# Editing a minibinder against an IrrE N-terminal-like domain

The binder covers a mixed surface on an IrrE N-terminal-like domain-containing protein from a marine sediment metagenome. On one side, loops and short helices present nonpolar side chains and exposed backbone. On the other, helices carry mostly acidic residues.

Target: MKIKVPPTIKVLSHTYNVRFDTKDLVANGAMGLTRHLHQEIILDGVNVPPSELNQTFLHELLHIVERHFCLKLGDDDIDRISEGMAVVLFDNLGIELDWSGIKEE

Starting binder, 91 residues: QEEREARRELKEFMKKEYRIFVELFQELRENGDEAVLKKLKKRREKFQKRYNELSPVVDDDDDDDDFRVSQRRFYRRLQRIYEYYVKKAEQ

Folding the sequences together gives this model.
């Protein structure tokens, strides 16, 4: 099942923009980043291959969920959940993410 | 205090190594040269040796704190990305 990644993610009243920014991420030594004040999800669609990109996206989404549903997961549990959900969604349920709608900035 | 300094060293090491690997991945994408692939494989060897020096506890990983668990996961992810680029270059 192929799902197009939308350029915006809405959680409650908050809208986050999804964009690629390879230079910013490499400078910070990161594969992905969620910026709550700017309402951005930043990913590396150049250096990070598709399977790792998909997992990173789940990781950043969990930060948004944690923030706006007042959870206290922490980065380690978010990482574990994102890895486990990637197995469930992409390896078992056959979901494929289509990144063609996400722009490099 | 000594543990705080060790964590900082590991974090800075991983950050620096990721940048170096990204530069090599970019070179490999641009020309696919055997010399670049050889540099990448040599860098991976140095990276593994130094990582094992900075993160020496392997017998009882259950005692590792959240920071070291997080760094080990990042290390494993970087290794998977490395394998992806090597496999692609060797086909």
């Amino acid at each position: 099942m192929k799902i197009k990644v939308p350029p915006t993610i809405k959680v409650l009243s908050h809208t986050y923009n999804v964009r690629f920014d390879t230079k910013d991420l490499v400078a910070n030594g990161a594969m992905g980043l969620t910026r709550h004040l700017h309402q951005e999800i930043i990913l590396d669609g150049v250096n990070v291959p598709p399977s790792e990109l998909n997992q990173t996206f789940l990781h950043e989404l969990l930060h948004i969920v944690e923030r706006h549903f007042c959870l206290k997961l922490g980065d380690d549990d978010i990482d574990r959940i994102s890895e486990g959900m990637a197995v469930v969604l992409f390896d078992n349920l056959g979901i494929e993410l289509d990144w063609s709608g996400i722009k490099e900035e | 205090q000594e543990e705080r300094e060790a964590r900082r060293e590991l974090k800075e090491f991983m950050k620096k190594e990721y940048r170096i690997f990204v530069e090599l991945f970019q070179e490999l994408r641009e020309n696919g040269d055997e010399a670049v692939l050889k540099k990448l494989k040599k860098r991976r060897e140095k990276f593994q040796k130094r990582y094992n020096e900075l993160s020496p506890v392997v017998d009882d990983d259950d005692d590792d704190d959240d920071f070291r668990v997080s760094q080990r996961r990042f290390y494993r992810r970087l290794q998977r990305i490395y394998e992806y680029y090597v496999k692609k270059a060797e086909q």

All structures and binding effects here are computed predictions, not experimental findings. Each step edits the parent sequence, meaning the best design so far. Edited residues always belong to the binder, whose helices 1 and 3 face the target.

## Y18F, R29D, F74Y

Q: In helix 1, Tyr18 rests on target Gly29 and Met31, and Arg29 touches target Val46 and hydrogen-bonds to Asn47. In helix 3, Phe74 touches target Met31. Do Y18F, R29D and F74Y improve predicted binding?

A: No, they bring a large regression. The binder shifts: Phe18 adds target Ala30 and Val48, Tyr74 trades Met31 for a hydrogen bond to target Asp79, and Asp29 holds nothing steadily. Aspartate may be too short to reach the loop, but no edit is isolated.

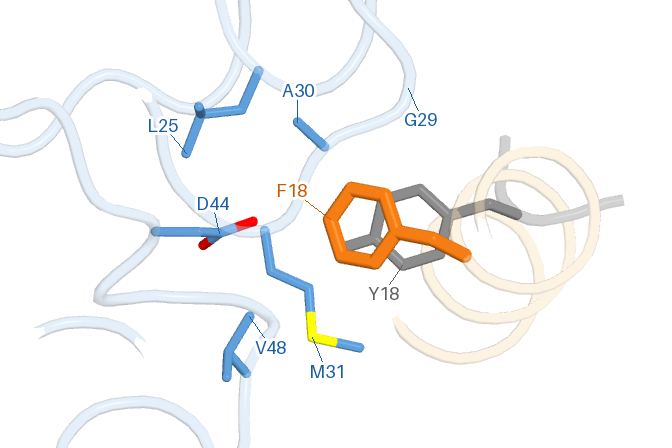
Y18F near target Gly29, Ala30, Met31 and Val48, with the old side chain gray, the new one orange and target residues blue. Dashes in these pictures mark polar contacts in a single prediction; some don't hold up in repeat predictions, and the text doesn't count them.

## R29F, R73T

Q: Arg29 holds the target's Asn47 loop. Arg73, in helix 3, forms salt bridges with target Asp79 and Glu83 beside the like-charged target Arg80. Do R29F and R73T leave predicted affinity intact?

A: No, it drops sharply, and the binder has no reliable placement. Removing long polar side chains from both helices at once may be too costly.

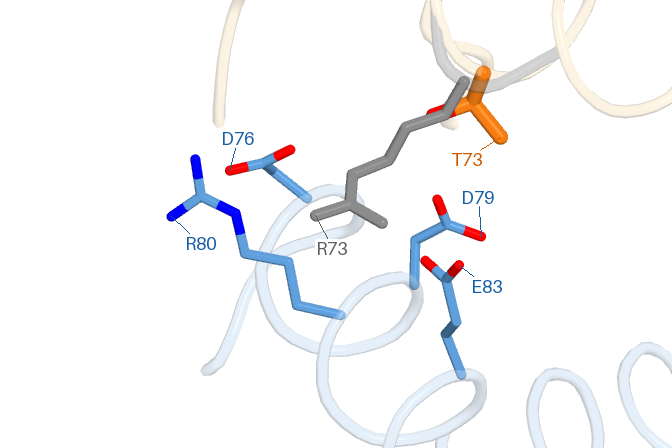
R73T, laid onto the parent's placement, near target Asp79, Arg80 and Glu83.

## Y18F, V22A, F74R

Q: Tyr18 and Phe74 flank target Met31, while Val22 in helix 1 touches target Val26 and Asn47. Do Y18F, V22A and F74R undermine the parent's predicted binding?

A: Yes, plainly. Phe18 adds target Val26, but Ala22 loses Asn47 and Arg74 only grazes target Gly29. The binder's Arg73 also loses its bridge to target Asp79. Thinner packing without a compensating charge pair may explain it.

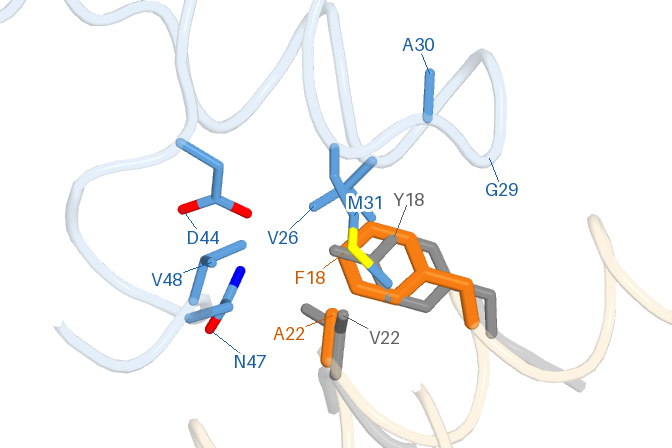
Y18F and V22A near target Val26, Met31 and Asn47.

## K15R, R80H, Y84M

Q: Lys15 in helix 1 lies against target Asn28 and Gly29. In helix 3, Arg80 pairs with target Glu52 and Tyr84 covers target Pro49. Are K15R, R80H and Y84M a predicted improvement?

A: No, the design is far worse, with no dependable docking. Methionine lacks the flat ring that stacks well on proline, which is one possible cause.

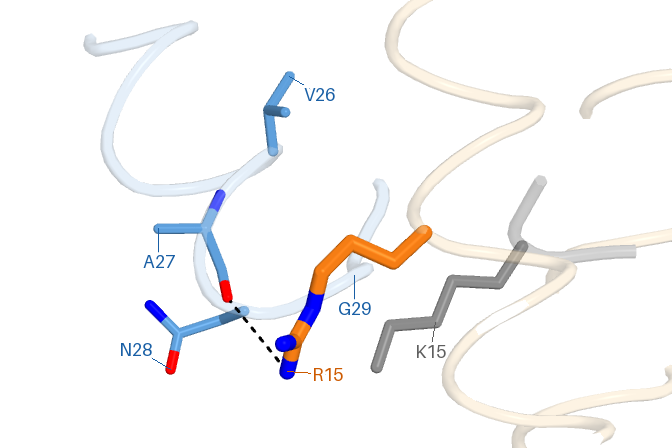
K15R beside target Asn28 and Gly29.

## V22T, R29L

Q: Val22 touches target Val26 and Asn47, and Arg29 hydrogen-bonds to that same asparagine. Does predicted affinity survive V22T and R29L?

A: No, it falls steeply, and the complex is uncertain. Threonine brings a hydroxyl to a greasy contact and leucine cannot donate a side-chain hydrogen bond, so either might loosen helix 1.

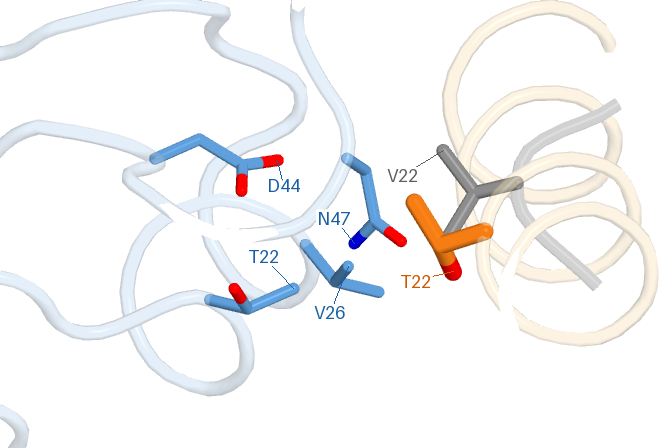
V22T near target Val26 and Asn47.

## R77W, I81R

Q: In helix 3, Arg77 touches target Met31, pairs with Glu52, and hydrogen-bonds to Thr56 and the Glu52 backbone. Ile81 contacts target Met31, Pro49 and Glu52. Do R77W and I81R undermine the modelled interface?

A: Yes, severely, leaving no trustworthy arrangement. Tryptophan probably cannot reproduce arginine's polar network, and Arg81 would bring charge into a largely nonpolar spot.

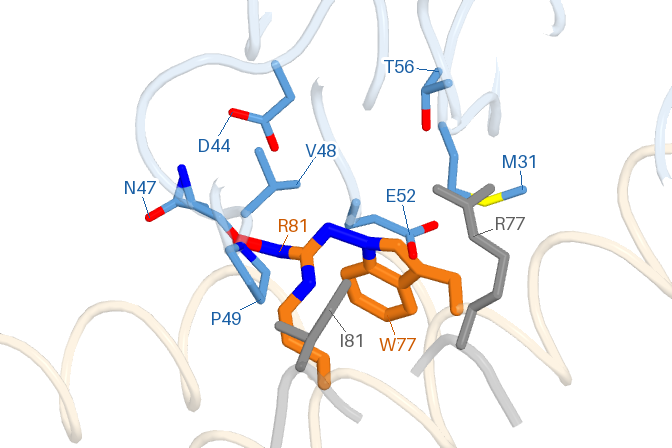
R77W and I81R near target Met31, Pro49, Glu52 and Thr56.

## R19I, R29P

Q: In helix 1, Arg19 leans on target Val26, and Arg29 on target Val46 and Asn47. Do R19I and R29P improve predicted binding?

A: No, it is much poorer, and the binder finds no settled position. Proline removes the hydrogen-bonding side chain and may distort the end of the helix.

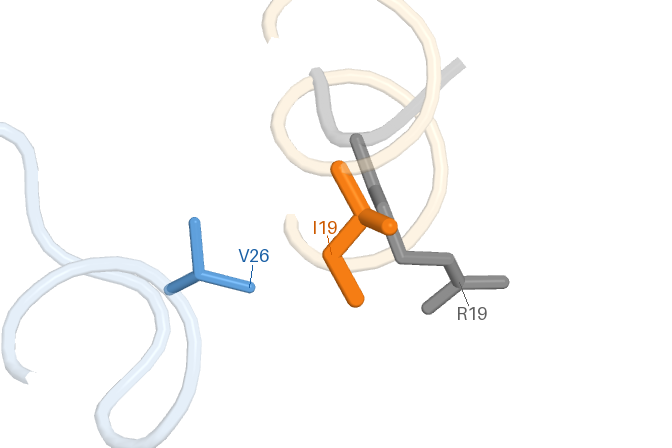
R19I beside target Val26.

## V69L, R73M, R77E

Q: Along helix 3, Val69 touches target Asp76, Arg73 bridges target Asp79 and Glu83, and Arg77 pairs with target Glu52. Do V69L, R73M and R77E preserve predicted affinity?

A: No, it drops heavily, with no credible docking. Two positive charges leave an acidic surface, and Glu77 would likely repel target Glu52.

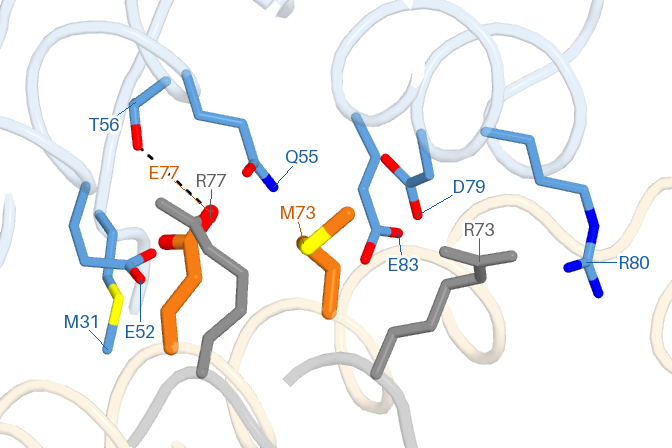
R73M and R77E near target Glu52, Thr56, Asp79 and Glu83.

## F21L, F25N, Y84W

Q: Phe21 and Phe25 in helix 1 make no lasting target contact, and Tyr84 covers target Pro49. Do F21L, F25N and Y84W undermine the parent's predicted binding?

A: No, they build on it, and this becomes the parent sequence. Asn25 hydrogen-bonds to target Asn47 and the Val46 backbone, while Trp84 spreads over target Val48 and Pro49. Leu21 stays out of contact, and the binder's Tyr18 gains a hydrogen bond to target Asp44. An amide and a broader ring plausibly suit this loop, though their shares are unknown.

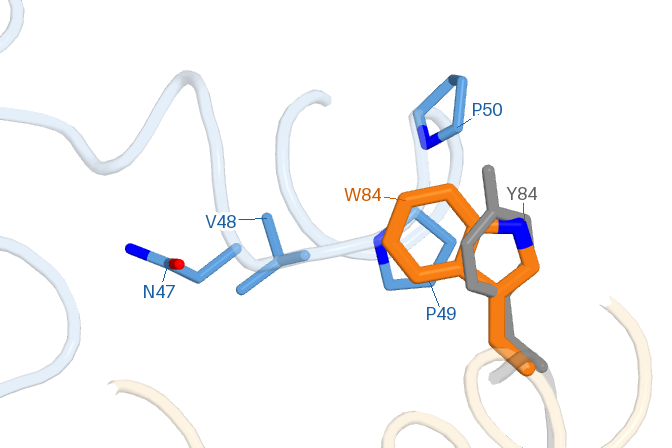
Y84W near target Val48 and Pro49.

## Y18D, R80Q, Y85N

Q: Tyr18 now touches target Leu25, Ala30 and Met31 and bonds to Asp44. The binder's Arg80 pairs with target Glu52, and Tyr85 in helix 3 holds target Asn47. Are Y18D, R80Q and Y85N a predicted improvement?

A: No, they are a large regression, with no reliable placement. Asp18 is a likely cause, since it removes a ring and puts negative charge near target Asp44.

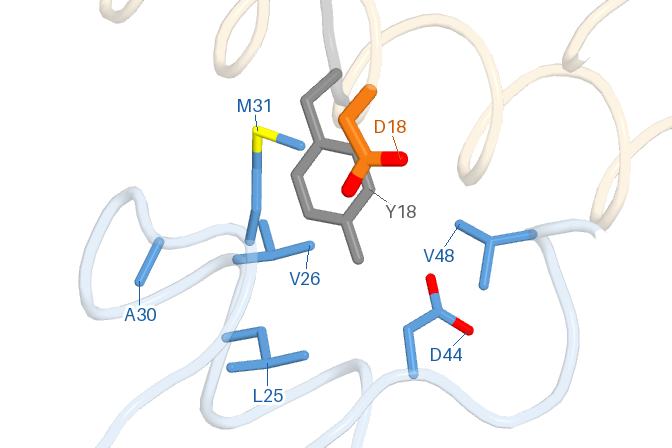
Y18D near target Leu25, Met31 and Asp44.

## R73E, I81M

Q: Arg73 lies against target Arg80 and pairs with Glu83, while Ile81 touches target Met31 and Val48. Do R73E and I81M leave predicted affinity intact?

A: No, it drops sharply. The binder shifts, and Glu73 sits near target Glu52, Asp79 and Glu83. Met81 keeps both partners and adds target Asn47, so repulsion at position 73 is the likelier explanation.

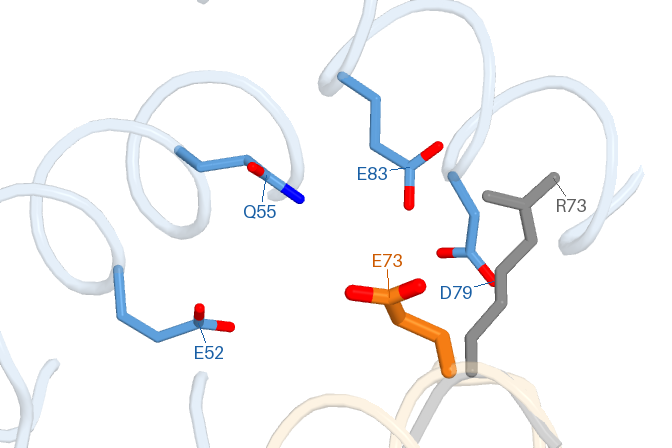
R73E near target Glu52, Asp79 and Glu83, with the old binder laid onto the new placement.

## R73I, F74K, Y85V

Q: Arg73 sits by target Arg80 and Glu83, Phe74 touches target Met31, and Tyr85 bonds to the target's Asn47 backbone. Do R73I, F74K and Y85V undermine the modelled binding?

A: No, they improve it, and all three are carried forward. Ile73 lies on target Arg80 and Glu83, Lys74 forms salt bridges with target Asp75 and Asp79, and Val85 only brushes Asn47. Moving the positive charge along one position may relieve repulsion from target Arg80 while still engaging the acids. Arg74, tried earlier with other edits, made no such bridges.

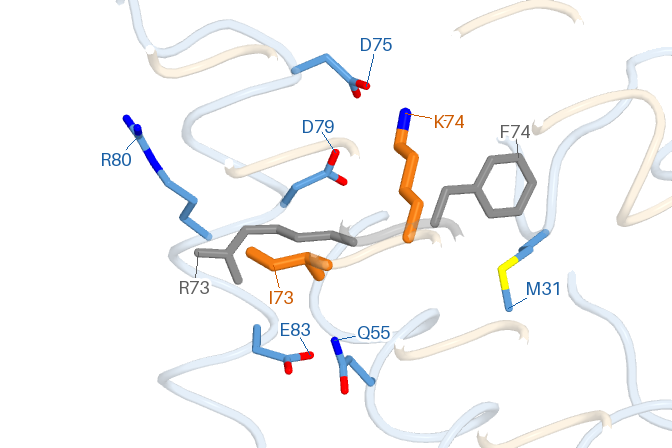
R73I and F74K near target Asp75, Asp79, Arg80 and Glu83.

## F67R, R77K

Q: The backbone of Phe67 in helix 3 bonds to target Asp76, and Arg77 engages target Met31, Glu52, Gln55 and Thr56. Do F67R and R77K improve predicted binding?

A: No, it is far worse. Arg67 has no stable partner. Lys77 keeps Met31, Thr56 and the salt bridge, but loses Gln55 and the bond to the Glu52 backbone. Arginine's broad, branched tip may matter beyond its charge, although F67R could share the blame.

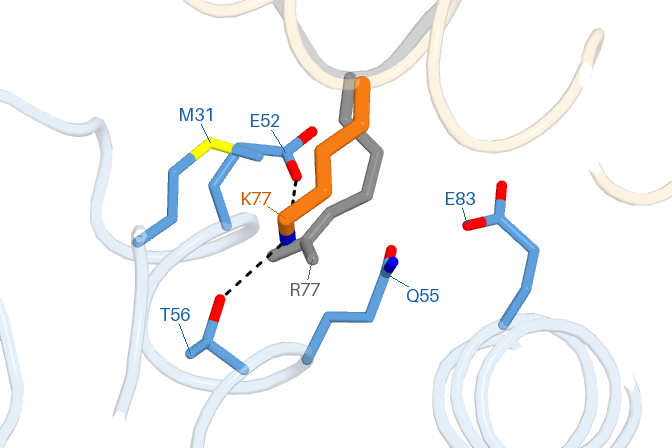
R77K near target Met31, Glu52, Gln55 and Thr56.

## R80N, I81S

Q: The binder's Arg80 bridges target Glu52 and Glu83, and Ile81 touches target Met31, Val48, Pro49 and Glu52. Is predicted affinity unchanged by R80N and I81S?

A: No, it actually increases, giving a new parent sequence. Asn80 hydrogen-bonds to Glu52, and Ser81 touches only Val48. These reduced contacts do not explain the gain. Smaller side chains may let the binder settle differently, since its Arg19 now reaches target Gly29 and the Ala27 backbone.

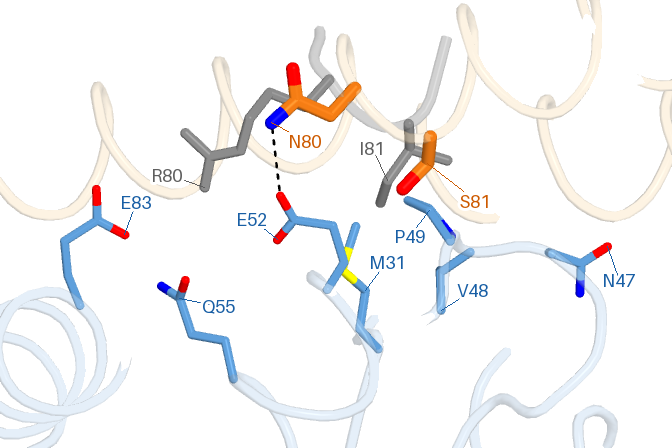
R80N and I81S near target Met31, Val48, Glu52 and Glu83.

## R50E, V69A

Q: Arg50 in helix 2 has no regular target partner, and Val69 now touches target Arg80. Do R50E and V69A undermine predicted binding?

A: No, the variant keeps pace, and the parent stays. Glu50 remains out of contact and Ala69 grazes target Arg80, suggesting that valine adds little here.

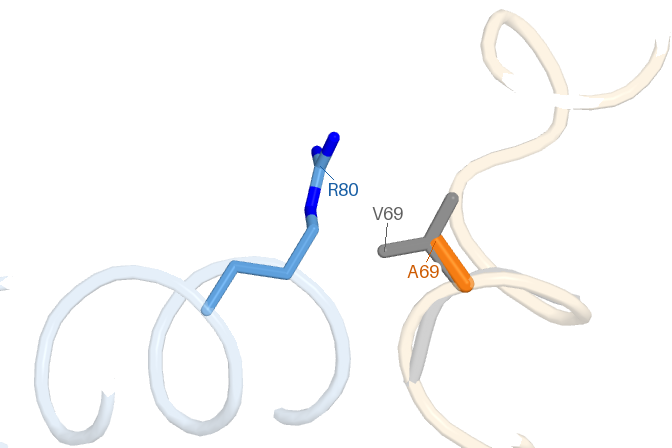
V69A beside target Arg80.

## D66G, Y82F

Q: In helix 3, Asp66 sits near the like-charged target Asp76 and Asp77, while Tyr82 makes no lasting target contact. Are D66G and Y82F a predicted improvement?

A: No, binding is about the same, so neither is kept. The Gly66 backbone bonds to target Arg80, and Phe82 stays uninvolved. Glycine's cost to the helix may offset the relief from repulsion.

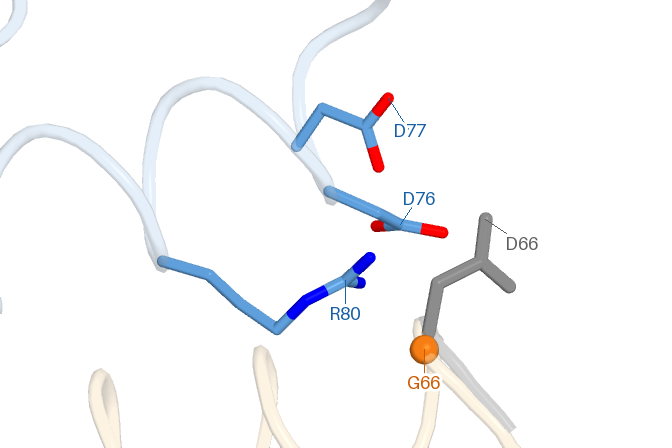
D66G near target Asp76, Asp77 and Arg80.

## R7K, F47M, Y82F

Q: Arg7, Phe47 and Tyr82, one in each helix, have no steady partners on the target. Do R7K, F47M and Y82F leave predicted affinity intact?

A: Yes, and the parent is retained. The replacements also stay off the target, which probably explains the tolerance.

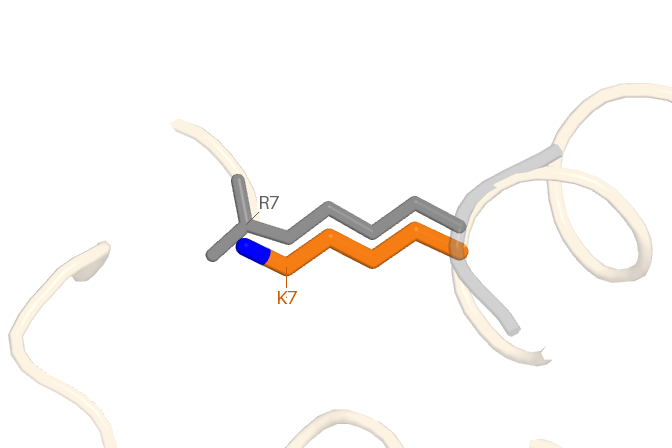
R7K, with no target residue close enough to draw.

## S70Y, I73D, V85S

Q: In helix 3, Ser70 hydrogen-bonds to target Asp76 and Asp79, Ile73 lies on target Arg80 and Glu83, and Val85 brushes target Asn47. Do S70Y, I73D and V85S undermine predicted binding?

A: Yes, greatly. Tyr70 and Ser85 keep the same partners, but Asp73 loses target Arg80 and faces the like-charged Glu83. As with Glu73, repulsion is a plausible cause.

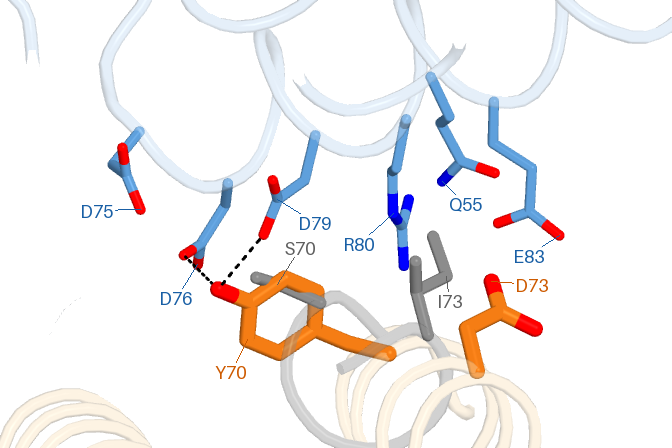
S70Y and I73D near target Asp76, Asp79, Arg80 and Glu83.

## What this target wants

The best design carries F21L, F25N, R73I, F74K, R80N, I81S, Y84W and Y85V. Its predicted binding is far better than the starting design's, and its interface is modelled with confidence.

Final binder: QEEREARRELKEFMKKEYRILVELNQELRENGDEAVLKKLKKRREKFQKRYNELSPVVDDDDDDDDFRVSQRIKYRRLQNSYEWVVKKAEQ

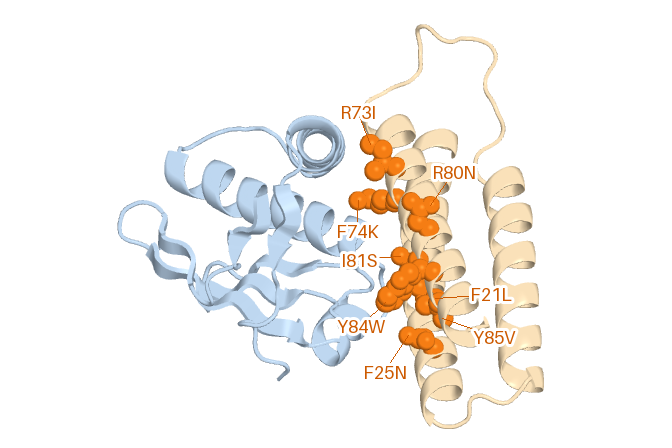
The whole final complex, with the target pale blue, the binder pale orange and the changed side chains as orange spheres.

Because edits came in groups, each preference is an inference. On helix 1, the predictions favor Tyr18, whose ring covers target Leu25 and Met31 while its hydroxyl reaches Asp44. They also favor Arg19 and Val22 against target Val26, and an amide at position 25 for target Asn47. Every variant that replaced Arg29 fared much worse, though always alongside other edits.

On helix 3, they favor Arg77 for target Glu52 and Thr56, Lys74 for target Asp75 and Asp79, and uncharged Ile73 against target Arg80 and Glu83. Ser70 supplies a hydroxyl to the nearby target aspartates. Small polar residues suit positions 80 and 81 as a pair, and a large ring at position 84 suits the target's Val48 to Pro50 stretch.

The predictions argue against acids at binder positions 18, 73 and 77, which all face target carboxylates, and against assuming that lysine can stand in for Arg77. The edits tried at binder positions 7, 47, 50, 66, 69 and 82 make little predicted difference.